# Designing a minibinder for a bacterial response regulator receiver protein

An exposed helical phenylalanine marks this site on a bacterial response regulator receiver protein, with hydrophobic neighbors beside it and basic residues around the rim.

Target sequence: MKSIDILIADDEPHIVRALSFIFSKAGFVVDTAVNGEEALSKCRSLTPRIAFFDLVMPKLDGIQLCQLIKAETRQQTPYIIILTCKGQDIDKEMCLTAGANDFMTKPFSPKEVMEKVRFLLGEE

Starting binder, 64 residues: SYREYIEELLENFKKALDELYAKGLPDEYLEAFFLYQKVKRMYDDGEEIPEEYIEKMKEIIKSV

All structures and binding effects here are computed predictions, not measurements.

Initially, the binder's second helix lays Y29, L30, F33 and F34 across target H14, I15, A18, F21, I22 and F108 to P110. Binder D18, D27 and D45 form salt bridges with target R17, K25 and K86, respectively. Each candidate modifies the template, meaning the best design so far.

## Y29→F + R41→K

Y29→F + R41→K likely favors complex formation. Binder F29 gives up a hydrogen bond to target H14 but keeps the ring's packing, and binder K14 now meets H14. Binder K41 rests on target P107, whereas arginine sat near the positive target K86. Reduced repulsion may help, though neither swap is isolated. Both enter the template.

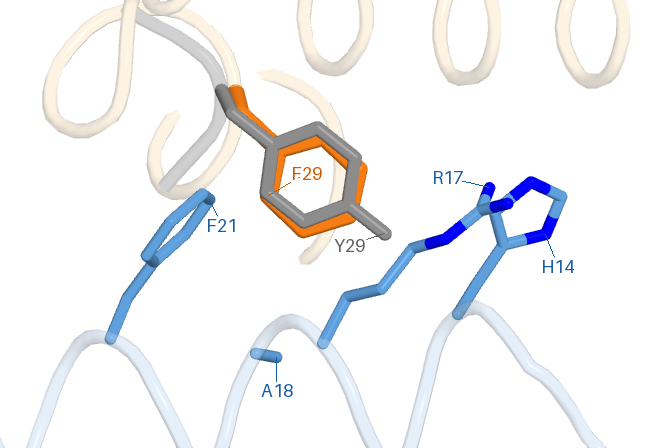
Y29→F beside target H14, R17, A18 and F21, with the old side chain gray, the new one orange and target residues blue. The close-ups each come from a single predicted structure, whose polar contacts are dashed; a bond that most other predictions lack is treated as absent in the text.

## A22→K + F29→Y + Q37→L + K41→R

The binder bearing these swaps is predicted to engage the target far less tightly than the template does. Binder Y29 regains its hydrogen bond, but L37 cannot replace glutamine's bond to the target F108 backbone, and R41 only grazes target P107. Binder position 22 makes no lasting contact, so a loosened hold on the target loop is a plausible cause.

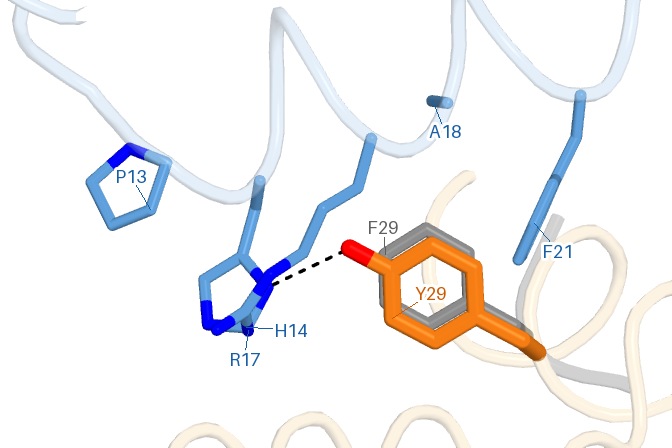
F29→Y beside target H14, R17, A18 and F21.

## F29→L + F33→H

With F29→L + F33→H, predicted affinity falls below the template's. The binder shifts: L29 loses target F21, H33 leaves target A18 and F108 while reaching E12, and the salt bridge to target K25 breaks. The phenylalanines may help seat the helix.

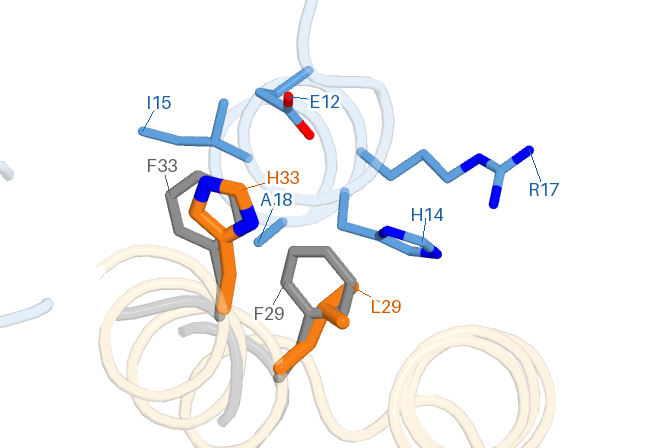
F29→L + F33→H near target E12, H14, I15, R17 and A18, with the old binder overlaid on the new pose.

## D27→E + F29→Y + F34→R + K41→R

Carrying these swaps, the modelled complex appears far less stable than the template's. Binder E27 preserves the bridge to target K25, but R34 keeps only target S109, losing I22, F108 and P110. A charge probably suits that hydrophobic patch poorly, although the reversions at 29 and 41 may contribute.

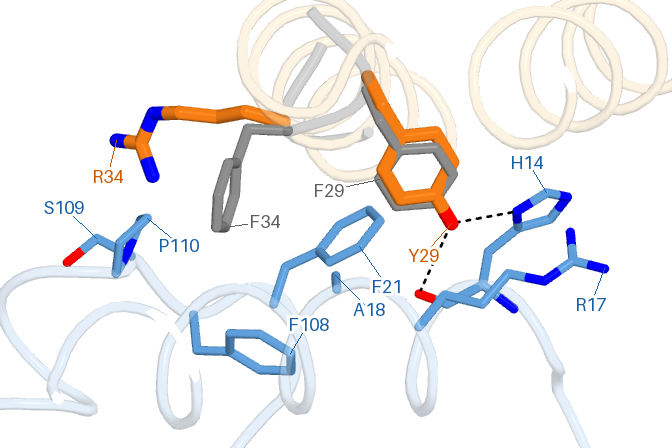
F29→Y + F34→R with target H14, F21, F108, S109 and P110.

## F13→A + K14→I + Q37→W + E48→P

On this prediction, these swaps would make binding stronger. Binder W37 trades glutamine's hydrogen bond for broad packing against target I15, K106, P107 and F108, while binder F33 and F34 let go of F108. Binder I14 still touches target H14, binder E47 gains a bridge to target K86, and A13 and P48 stay off the interface. The large indole is a likely contributor, but it is not tested alone. This becomes the template.

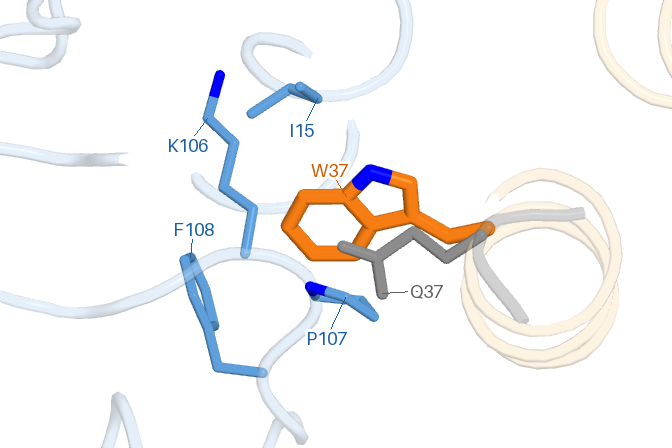
Q37→W beside target I15, K106, P107 and F108.

## L30→E + K41→M

L30→E + K41→M likely disfavors complex formation. Binder E30 loses leucine's contacts with target A18 and F21, as might be expected of a carboxylate on a nonpolar surface. Binder M41 reaches target C85 and K106 but lacks the hydrogen bond that the template's K41 now makes to the target K86 backbone. The first helix also loses contacts with target H14 and R17.

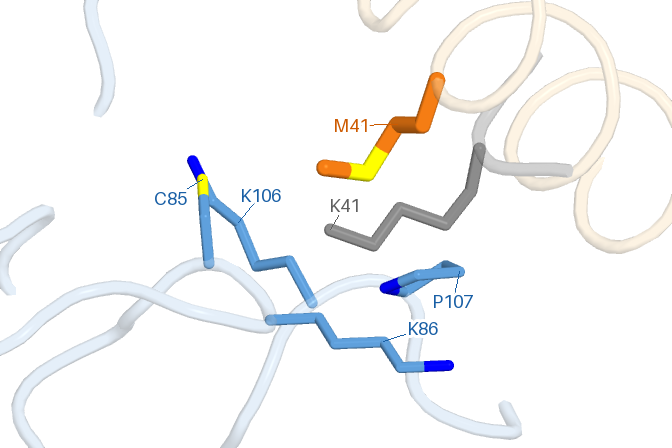
K41→M among target C85, K86, K106 and P107.

## D27→W + F33→Y

The binder bearing D27→W + F33→Y is expected to bind far less tightly than the template. No reliable pose emerges, so only the old contacts offer clues. Tryptophan cannot form the salt bridge to target K25, and tyrosine adds a hydroxyl where binder F33 met target H14, I15 and A18.

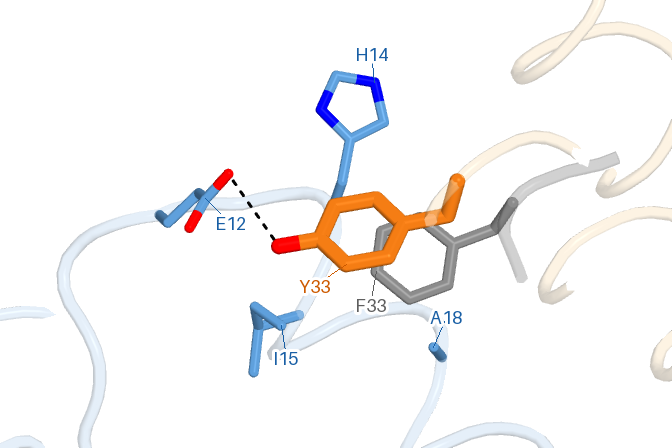
F33→Y with target E12, H14, I15 and A18.

## I14→E + L30→M + F34→L + E47→D

With these swaps, computed affinity falls sharply, and the binder's placement is uncertain. In the template, L30 and F34 both cover target A18 and I22. Their replacements remain hydrophobic, so shape may matter, but the changes facing target H14 and K86 could also be responsible.

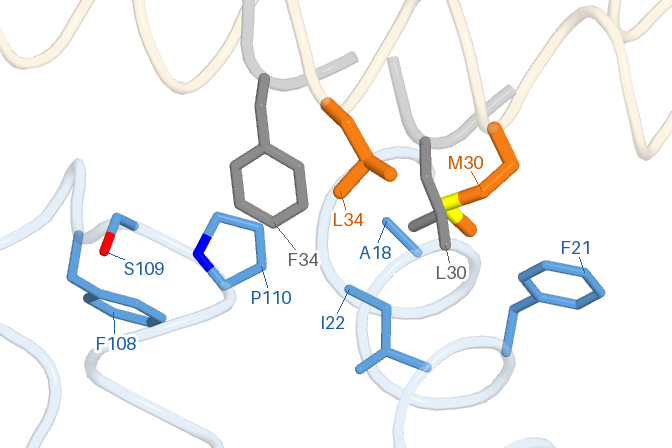
L30→M + F34→L with target A18, F21, I22 and P110.

## Y21→L + P26→I + D27→K + F34→R

Carrying this set, the predicted complex appears much less stable than the template's and has no dependable geometry. Binder Y21 and P26 previously lay against target F21. Putting lysine opposite target K25 and arginine over target I22 plausibly adds repulsion to disturbed packing.

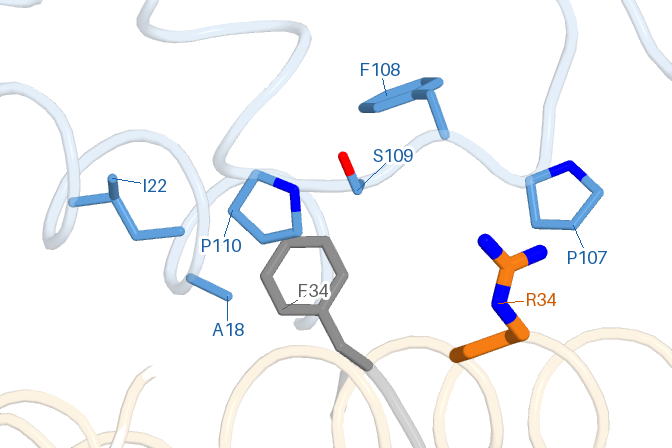
F34→R with target A18, I22, S109 and P110.

## A22→E + F34→R + W37→Y + K41→R

By prediction, these swaps would make binding much weaker. Binder R34 again holds only target S109, and Y37 misses target F108, although binder F33 recovers it. Binder R41 keeps the backbone hydrogen bond but loses its packing, and E47 loses its bridge to target K86. With binder E22 off the interface, thinner packing is the likelier explanation.

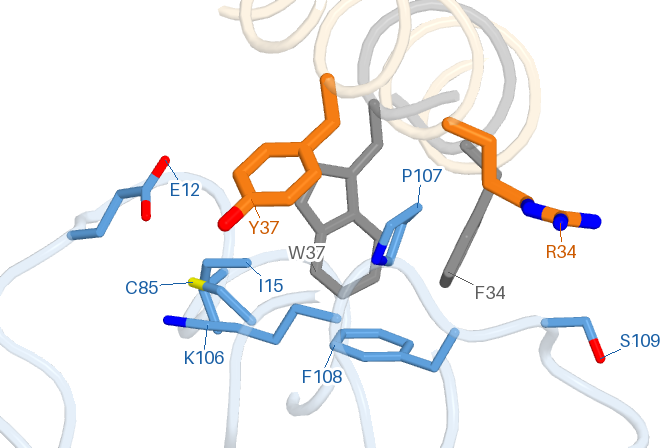
F34→R + W37→Y near target I15, K106, P107, F108 and S109.

## F29→L + D45→E

F29→L + D45→E likely disfavors complex formation strongly. Binder L29 no longer reaches target H14 or R17, and binder F34 slips off target A18 and I22. Either acid at 45 only brushes target K86 here, which points toward the missing ring as the main cost.

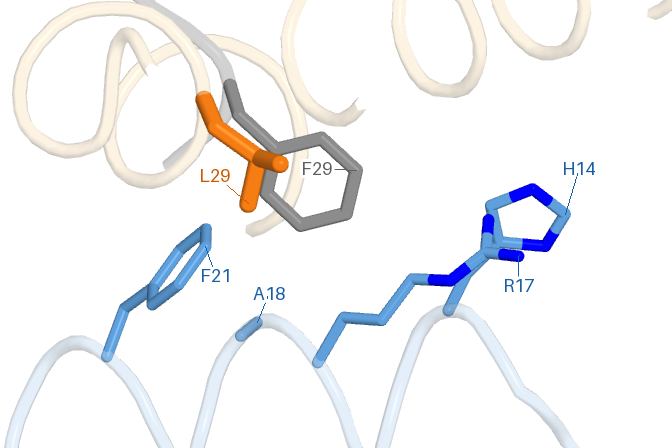
F29→L beside target H14, R17, A18 and F21.

## Y5→E + E7→K + K23→R + K41→Q

The binder bearing these swaps is predicted to engage the target more tightly than the template does. Binder positions 5, 7 and 23 have no persistent target contact. Binder Q41 still lies against target K86 and P107, without lysine's hydrogen bond. Removing a positive charge near K86 may help, but the contacts alone do not explain the gain. This becomes the template.

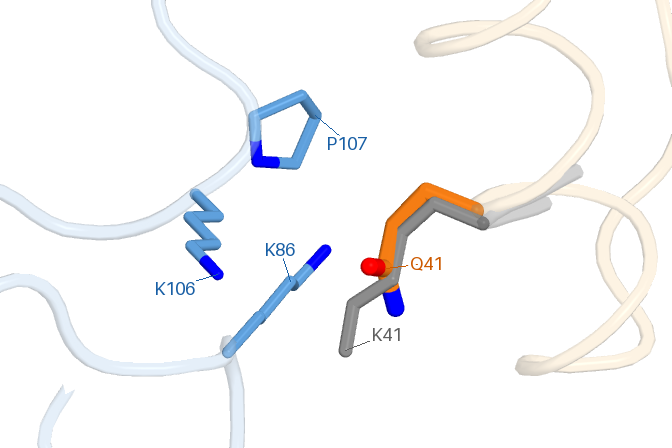
K41→Q beside target K86, K106 and P107.

## D18→E + Y21→L + D27→E + Q41→K

After these swaps, expected affinity drops steeply, and no trustworthy pose remains. The acids that paired with target R17 and K25 grow longer, the ring against target R17 and F21 disappears, and positive charge returns near target K86. Any of these could contribute.

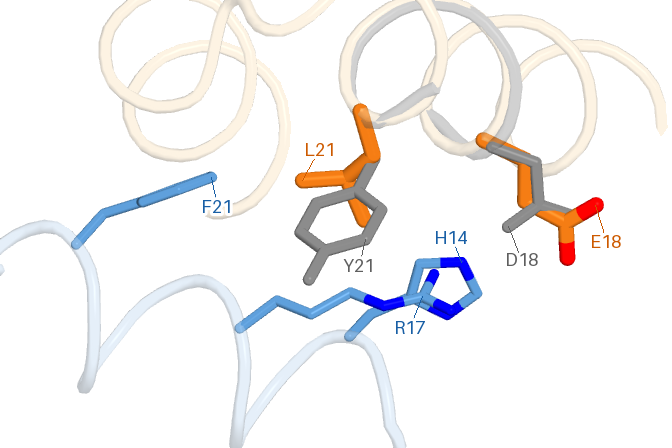
D18→E + Y21→L overlaid on the template's pose, with target H14, R17 and F21.

## F29→W + F33→Y + F34→W + W37→I

Carrying these swaps, the modelled complex appears far less stable than the template's, and its arrangement is unresolved. Larger aromatics may crowd the surface around target A18, while isoleucine probably cannot span target I15 and K106 to F108 as binder W37 does.

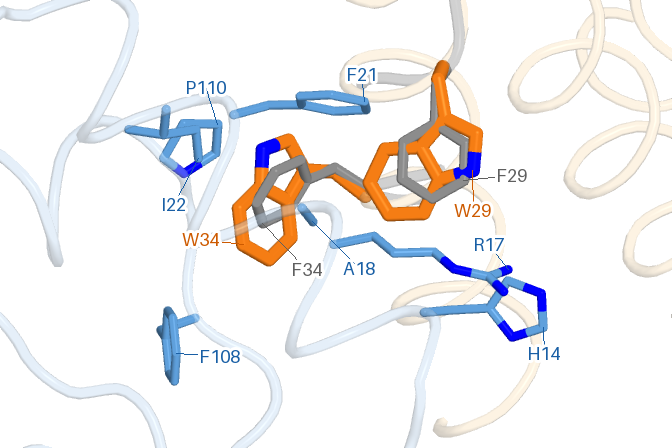
F29→W + F34→W overlaid on the template's pose, with target H14, A18, F21, I22 and P110.

## L17→I + Y21→I + L30→I + F33→D

On this prediction, these swaps would weaken binding greatly. The binder cannot be placed with confidence. Aspartate brings charge to a position that faced target I15 and A18, and the beta-branched isoleucines may disturb the helices or their fit against target H14 and F21.

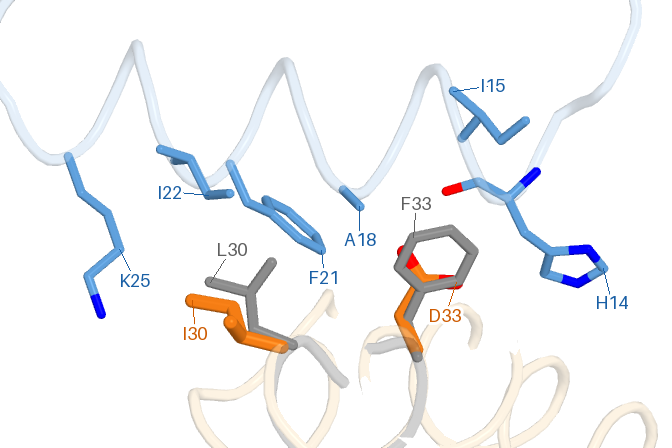
L30→I + F33→D overlaid on the template's pose, with target H14, I15, A18, F21 and I22.

## Y21→N + P26→I + F33→L + F34→M

This combination likely disfavors complex formation by a wide margin, with no credible pose to inspect. It removes the binder rings that covered target F21, I15 and I22, suggesting that smaller or more flexible side chains fill this surface poorly.

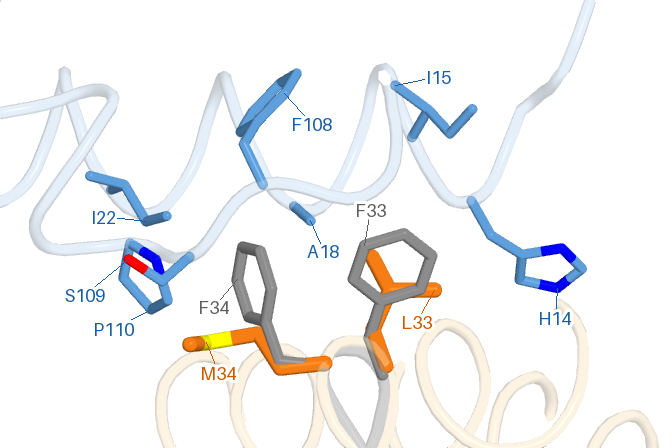
F33→L + F34→M overlaid on the template's pose, with target I15, A18, I22, F108 and P110.

## The resulting design and what the target wants

The best design is the template left by Y5→E + E7→K + K23→R + K41→Q. It also carries F13→A + K14→I + Y29→F + Q37→W + E48→P. It is predicted to bind far better than the starting binder, with a confidently modelled interface.

Final sequence: SYREEIKELLENAIKALDELYARGLPDEFLEAFFLYWKVKQMYDDGEPIPEEYIEKMKEIIKSV

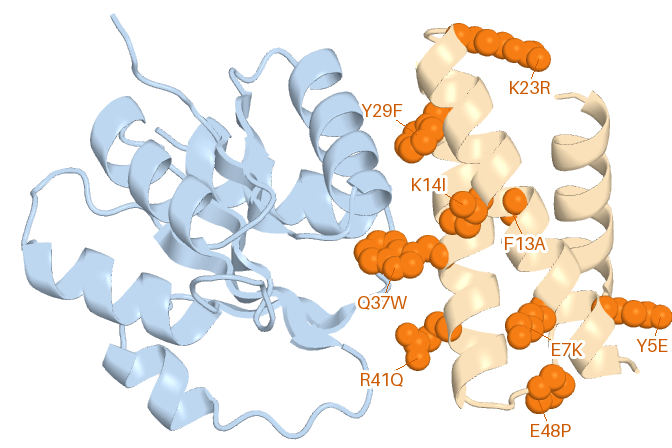
The final complex, with the target pale blue, the binder pale orange and side chains that differ from the start as orange spheres.

The predictions favor a hydrophobic face on the binder's second helix: F29 and L30 against target A18 and F21, F33 against H14 and I15, F34 against I22 and P110, and W37 against I15 and K106 to F108. Around it, they favor keeping binder Y21 and P26 on target F21, aliphatic I14 and L17 on target H14, and acids at 18, 27 and 45 opposite the basic rim. Neutral, polar Q41 sits beside target K86 in the best design.

They disfavor candidates with charge at binder 30, 33 or 34, leucine at 29, Y29 paired with R41, or wholesale resizing of the central aromatics. Because every candidate combines swaps, these preferences for individual positions remain inferences.